# Fitting a minibinder to the N-terminal end of a transposase-domain protein

A short helix, a loop and a strand form the surface that this 90-residue minibinder covers. The patch has acidic side chains at one end, lysines at the other, and leucines and isoleucines between. It belongs to a Campylobacteraceae target, the transposase IS111A/IS1328/IS1533 N-terminal domain-containing protein.

Target sequence: MDEILLKNSIILKKSQSVNLNELFKTRSYSCMLGVDLSSKNVIVFYRDAKSRFISKDALRLEEMSKVVIKQSGRVVKEKLFFYNSEICSKALNLLKQSGWKCFFVM

Starting binder: NKEDLIKELEEILKEVAKKFKGEDKEDKEELKTLFRQFKVAVKGSINVKAAEKIVKQLKRVVENIDDASEFIYLLKKLLDFLEKEDKKAQ

In silico complex, binder last:
Amino acid sequence: MDEILLKNSIILKKSQSVNLNELFKTRSYSCMLGVDLSSKNVIVFYRDAKSRFISKDALRLEEMSKVVIKQSGRVVKEKLFFYNSEICSKALNLLKQSGWKCFFVM
Amino acid sequence: NKEDLIKELEEILKEVAKKFKGEDKEDKEELKTLFRQFKVAVKGSINVKAAEKIVKQLKRVVENIDDASEFIYLLKKLLDFLEKEDKKAQ
């Protein structure tokens, strides 16, 4: 996770991993809560899956983020999504309209 | 030279950690997080811009410590080196 964040010029002065398996049945998502250098609370999701990311996946990602943010008690200012698959343009637009910053990882 | 950078920074952080008493847990955790990211930033090809930002933030945390002028000086030297490396990469 640190490498992909730093490659995109994202530096966290505080970070903690979130165990999604306690909340959701997922094998492809990693999640982190953090604080950036501007002291903003951020949430980071990384999807490690080869299947094409579609609108159903975007809705699930948003749902997971809402649950994690609520449980954290934080006011999250940045939502970051990293993916390594093909992505449907409709799914990407849904995420951007919901305030996500999306990053393709080679 | 990057091995020397990592060793120098690690020594600075060890000395700083000795000056933090138990009351400064959050600062200690920030130092650990920033140092972990610094090691990633200088692994392989140096990500000079990320390393610069990390060292700037390390310096800000160290500035909150009493009698820290020697550590601040060492961090300034490291930052000057990284800024020169950034110019070479342009």

All structures here, and all verdicts on binding, are computed rather than measured.

At the start, the binder's second helix spans the patch from target Asp2 to Lys14. The following loop meets the backbone of target Leu6, and the third helix covers target Ile11 and Leu37. Each mutant is built from, and compared with, the best binder so far, called the reference.

## The second helix and the scaffold behind it

The first mutant combines Glu30Leu with Gln37His, and computed binding goes down. In the reference, binder Glu30 rests against target Lys13, while binder Gln37 hydrogen-bonds to the backbone of target Leu12. The mutant cannot be placed reliably on the target, and neither replacement can be blamed alone.

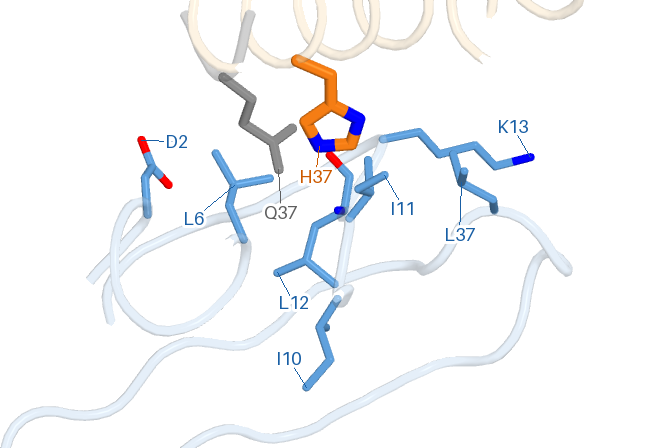
Gln37His laid onto the earlier pose near target Leu6, Leu12 and Lys13, with the old side chain gray, the new one orange and target residues blue. These views use one predicted model apiece and draw its polar contacts as dashes; only those that persist from model to model count as bonds in the text.

With Leu13Val, the modelled interaction gets much stronger. Neither side chain at this first-helix position keeps contact with the target, but binder Ile46 now settles against target Glu3, Leu6 and Lys7. The smaller residue may adjust the binder's internal packing and help seat its loop. This mutant becomes the reference.

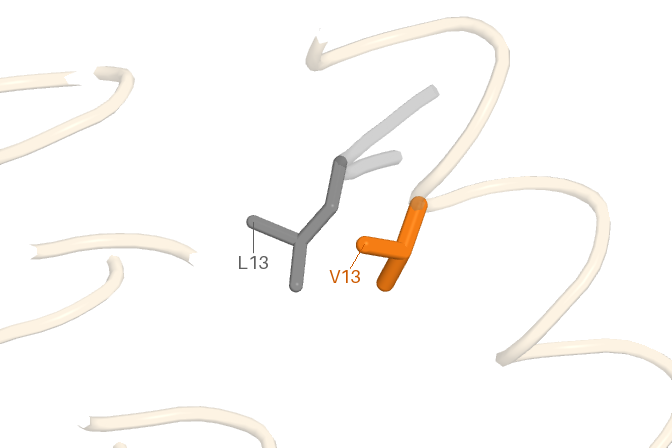
Leu13Val, with no target residue close enough to draw.

## Polar contacts at either edge

Asn47Gly is inferior by the score. The asparagine, in the binder's loop, hydrogen-bonds to target Ser9 and the backbone of target Leu6. Glycine holds no lasting contact and the binder docks differently, perhaps because the loop's shape depends on this residue.

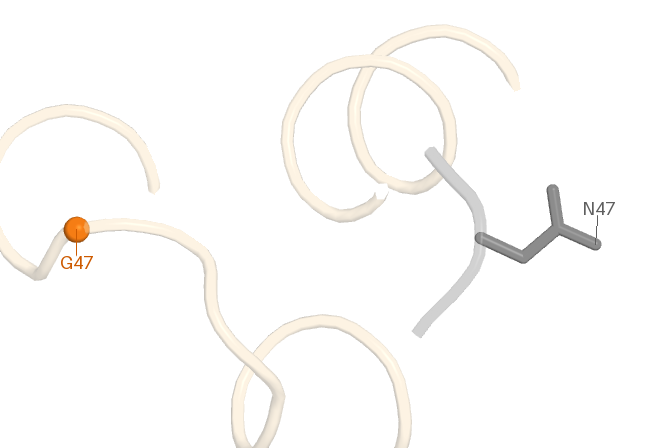
Asn47Gly, with the old binder laid onto the new pose.

Pairing Glu26Leu with Glu30Arg sends computed binding sharply down. These second-helix glutamates respectively form a salt bridge with target Lys14 and lean on target Lys13. In the altered pose, neither new residue engages the target. Removing two negative charges and adding a positive one plausibly suits these lysines poorly, though the two effects cannot be separated.

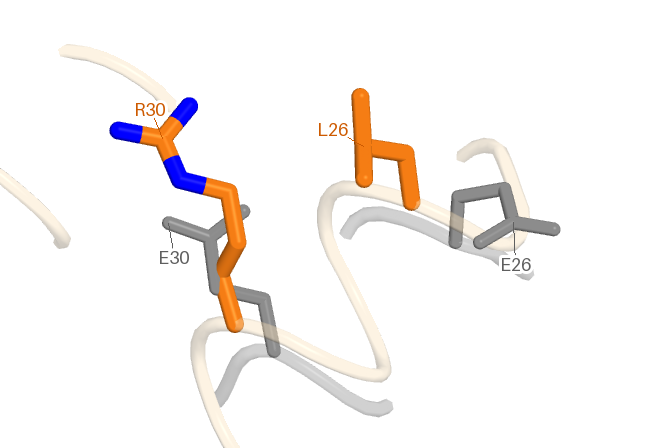
Glu26Leu and Glu30Arg, with the old binder overlaid on the new pose.

## Around target Ile11 and the strand

Ile54Phe makes the modelled interaction much weaker. This third-helix isoleucine lies against target Ile11, whereas phenylalanine finds no steady partner and the binder shifts. The aromatic ring may be too bulky for the space.

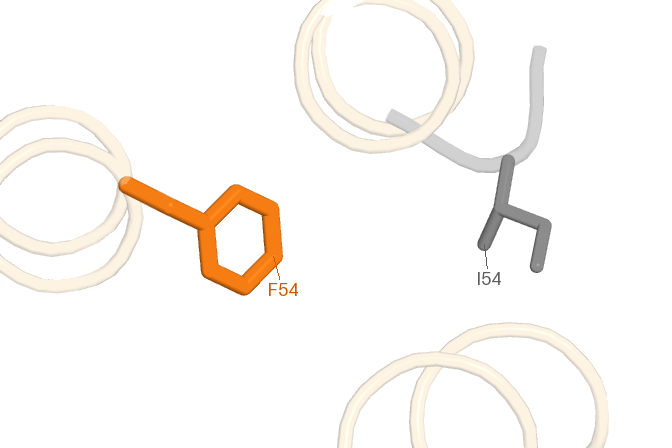
Ile54Phe, with the old binder superimposed on the new pose.

One helical turn away comes Ala50Val, and computed binding goes up. Alanine touches only target Ile11, while valine also reaches target Leu6 and Ser9. Elsewhere, binder Glu30 gains contact with target Lys14, binder Ile46 leaves target Glu3, and binder Asn47 loses its hydrogen bonds. Fuller nonpolar packing seems to outweigh those losses, and valine is carried forward.

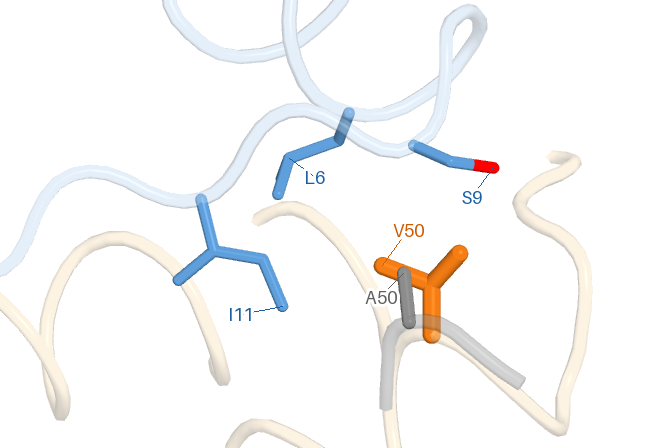
Ala50Val beside target Leu6, Ser9 and Ile11.

The mutant carrying Thr33Leu and Gln57His is superior by the score. On the second helix, threonine meets target Lys13 and Lys14, and leucine extends that coverage to target Leu12 and Ser15. Histidine, like glutamine, sits against target Leu37. Meanwhile, binder Glu30 loses touch with target Lys14, and binder Leu34 with target Lys13. Leucine's longer hydrocarbon side chain may suit the nonpolar stems of the lysines, but neither replacement is tested alone. Both enter the reference.

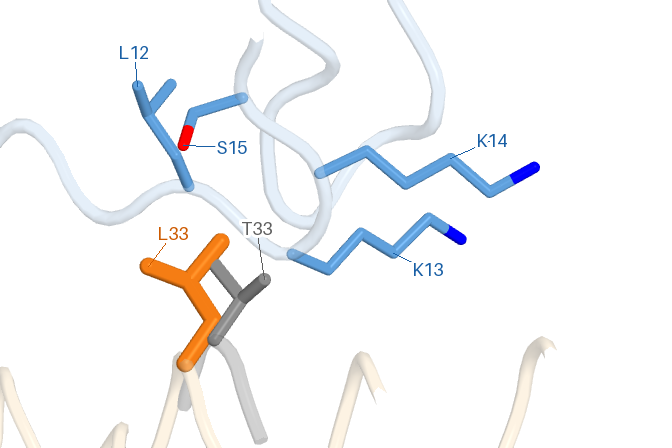
Thr33Leu against target Leu12, Lys13, Lys14 and Ser15.

## The fourth helix, behind the contact face

Ile72Val leaves computed binding about level. Neither residue has a steady target contact, and the binder appears to tolerate the trim. The reference keeps isoleucine.

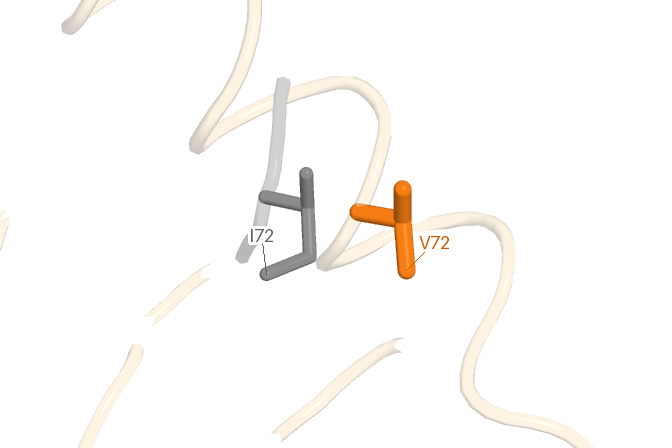
Ile72Val, with the old binder laid onto the new pose.

With Lys84Arg, the modelled interaction gets far weaker. Lysine makes no lasting contact, and arginine only grazes target Glu3 in a changed pose. The charge is conserved, and the contacts do not explain so large a drop.

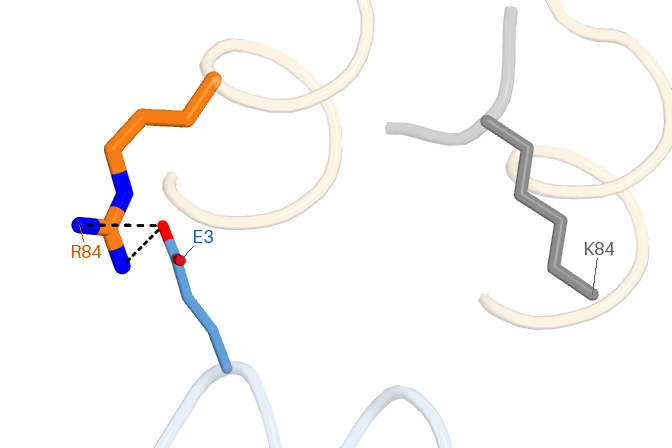
Lys84Arg near target Glu3, with the old binder overlaid on the new pose.

Asn47Ala in the loop, together with Asp86Gln in the fourth helix, is far inferior by the score. Neither position holds on to the target in the current reference or in the mutant, yet the binder docks differently. Any effect is presumably indirect and cannot be assigned to one replacement.

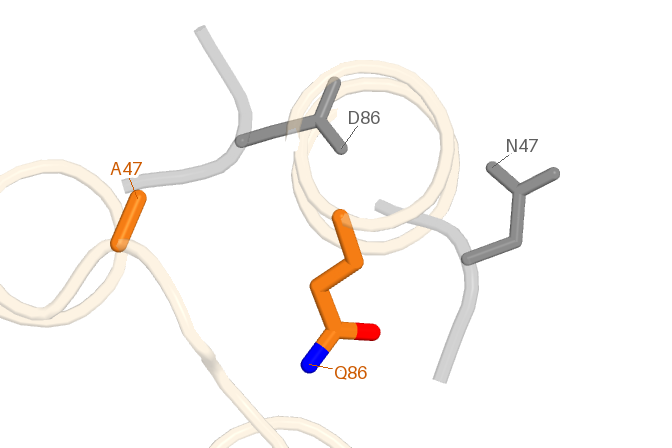
Asn47Ala and Asp86Gln, with the old binder laid onto the new pose.

## The binder's loop and its flanking helices

Computed binding falls steeply with Lys53Ile. This third-helix lysine stretches across target Ile11 and Leu37, while isoleucine merely brushes target Leu6 from a new orientation. A long, flexible, positively charged side chain may fit here better than a short, branched one, even beside nonpolar partners.

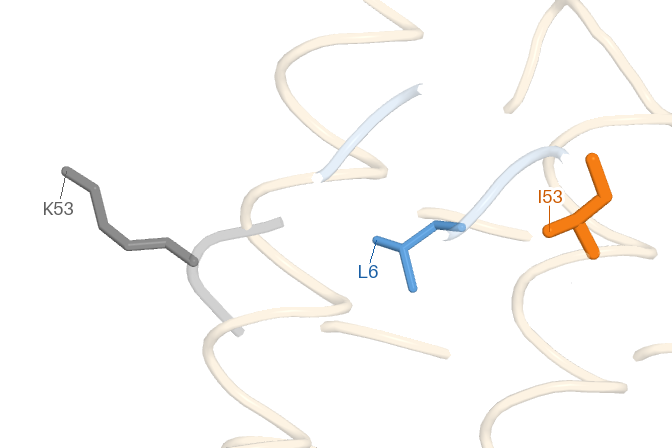
Lys53Ile near target Leu6, with the old binder superimposed on the new pose.

Glu26Gly plus Ile46Lys greatly weakens the modelled interaction. The pose changes, and the binder loses both its salt bridge to target Lys14 and its isoleucine's packing against target Leu6 and Lys7. Neither new residue supplies a steady substitute. Glycine could loosen the helix, and lysine could be repelled by target Lys7, so either may contribute.

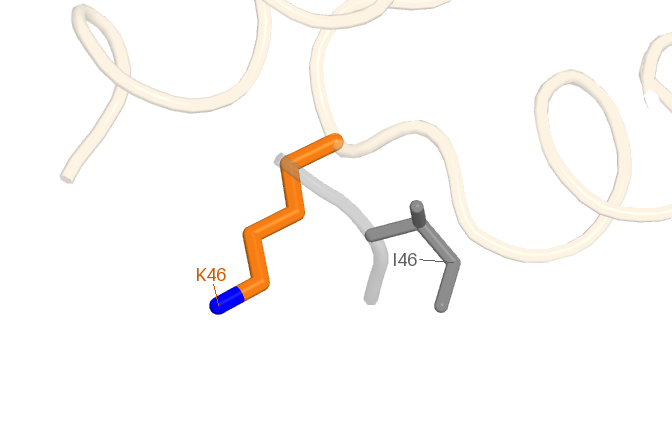
Ile46Lys, with the old binder laid onto the new pose.

Val40Ile is roughly equal by the score. Both side chains lie against target Asp2, Glu3 and Leu6, so the extra carbon fits without finding a new partner. Valine stays at this second-helix position.

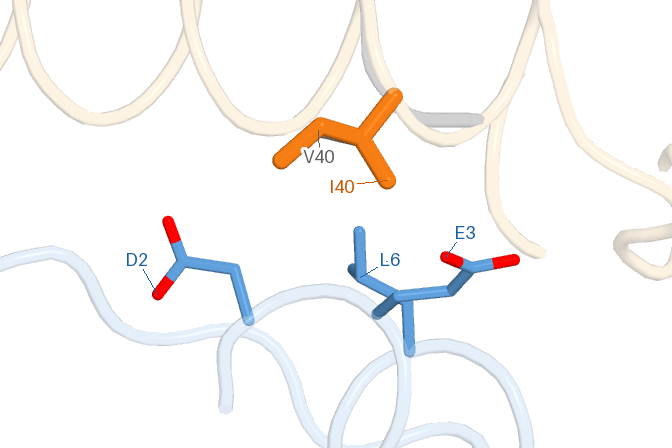
Val40Ile beside target Asp2, Glu3 and Leu6.

In the loop, Gly44Lys takes computed binding far down. The binder sits differently, with no steady target contact from this position before or after. Glycine can adopt backbone angles that other residues resist, but the contacts leave the cause open.

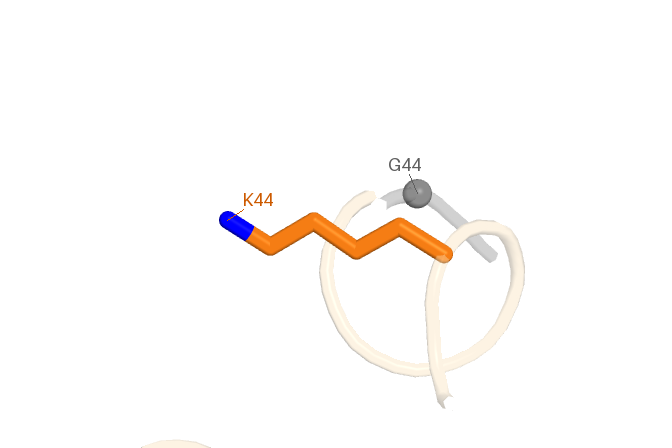
Gly44Lys, with the old binder overlaid on the new pose.

When Gly44Lys comes with Lys53Arg, the modelled interaction is about as strong as the reference's. Binder Lys44 now reaches target Glu3. Arginine keeps its predecessor's contact with target Ile11, gives up target Leu37, and hydrogen-bonds to the backbone of target Ser9. Since Gly44Lys fares badly alone, arginine appears to compensate, possibly by steadying the pose. Neither replacement is kept.

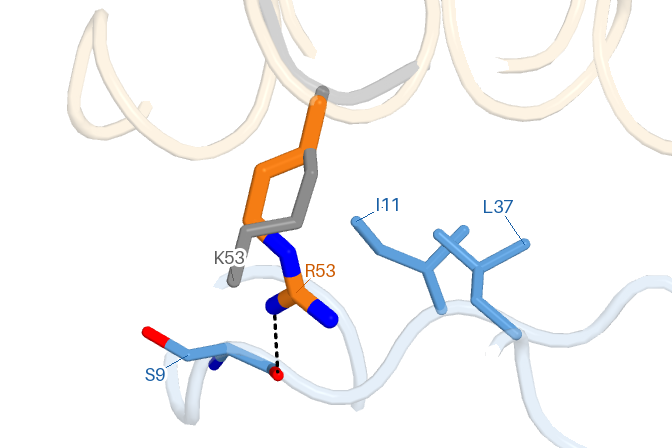
Lys53Arg beside target Ser9, Ile11 and Leu37.

Leu58Val proves far inferior by the score. Neither residue keeps contact with the target, but the docking changes. The shorter side chain may deprive the third helix of internal support.

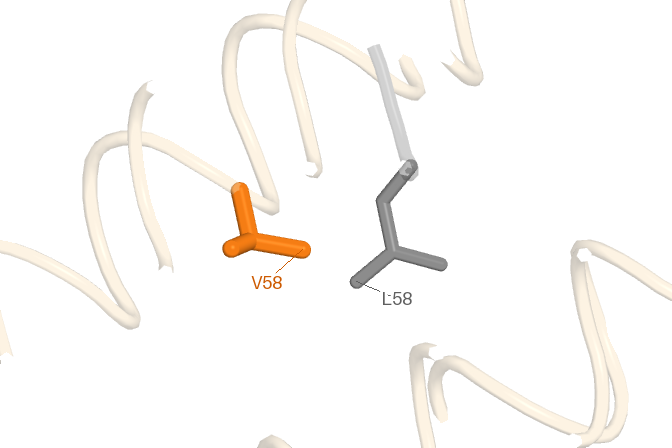
Leu58Val, with the old binder superimposed on the new pose.

## The middle of the patch, from target Leu6 to Leu12

Combining Gln37His and Ile54Lys makes computed binding drop sharply. In the reference, binder Gln37 touches target Leu6 and hydrogen-bonds to the backbone of target Leu12, while binder Ile54 covers target Ile11. No dependable arrangement emerges for the mutant. Histidine may miss the hydrogen bond, and lysine may bring charge into a nonpolar contact, but their shares are unknown.

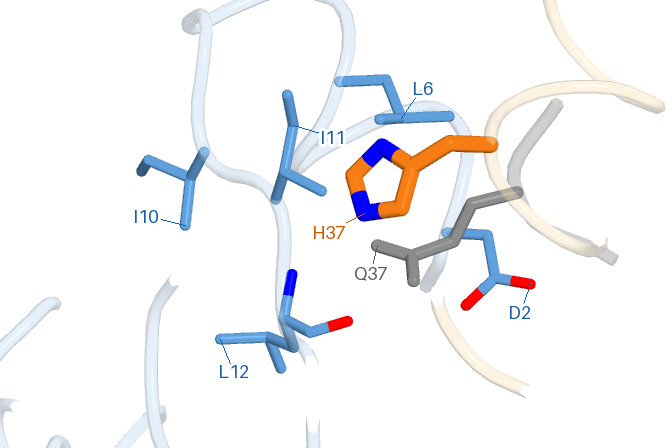
Gln37His laid onto the earlier pose near target Leu6, Ile11 and Leu12.

After Ile46Val, the modelled interaction is essentially unchanged. Valine retains the contact with target Leu6 and drops the one with target Lys7, suggesting that the latter is dispensable. Isoleucine remains in the reference.

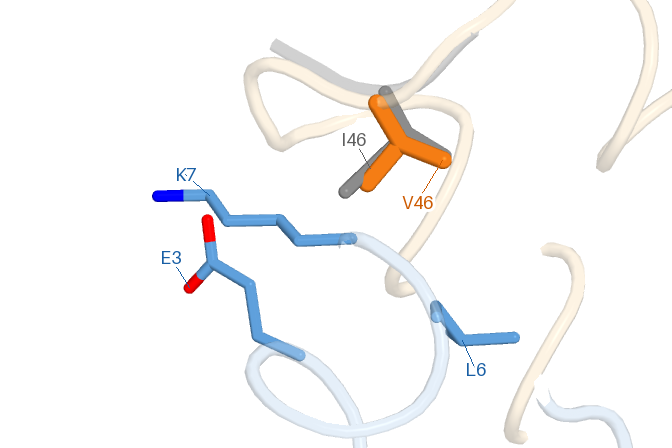
Ile46Val beside target Glu3, Leu6 and Lys7.

With Gln37Met, computed binding goes a long way down. The binder moves, and methionine keeps neither of glutamine's contacts with target Leu6 and Leu12. It is similar in size but lacks the amide, which points to the backbone hydrogen bond as an anchor.

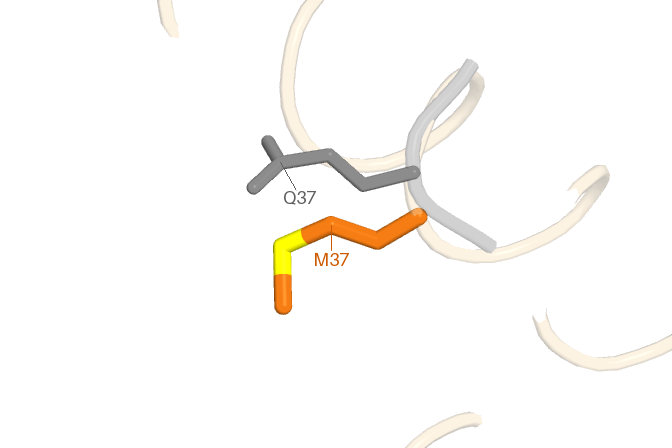
Gln37Met, with the old binder laid onto the new pose.

## The interface as a whole

The best design carries Leu13Val, Thr33Leu, Ala50Val and Gln57His. It is far superior to the start by the score, and its interface is predicted with confidence.

Final binder: NKEDLIKELEEIVKEVAKKFKGEDKEDKEELKLLFRQFKVAVKGSINVKVAEKIVKHLKRVVENIDDASEFIYLLKKLLDFLEKEDKKAQ

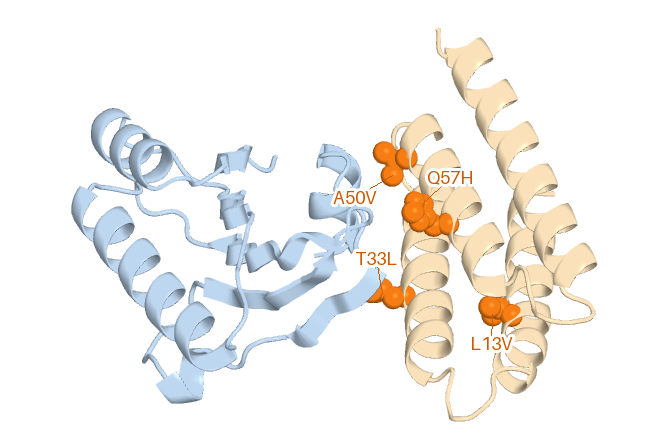
The final complex, with the target pale blue, the binder pale orange and side chains that differ from the start as orange spheres.

The predictions favor closely fitted nonpolar side chains over the target's helix and loop. Valine or isoleucine serves at binder positions 40 and 46, against target Leu6, while binder Val50 and Ile54 cover target Ile11. Beside them, binder position 53 appears to want a long, basic residue. Binder Leu33 along the target's strand and binder His57 against target Leu37 are favored as a pair.

Polar contacts seem to hold this packing in register: binder Gln37 bonds to the backbone of target Leu12, and binder Glu26 and Glu30 face the strand's lysines. Binder Arg36 pairs with target Asp2, although that position is never varied.

The predictions disfavor an aromatic ring at binder position 54, isoleucine at 53, loss of the amide at 37 or 47, lysine alone at 44, and combinations that strip away the glutamates. Positions without target contacts deserve care too, since shortening leucine to valine greatly raises computed binding at binder position 13 and greatly lowers it at 58.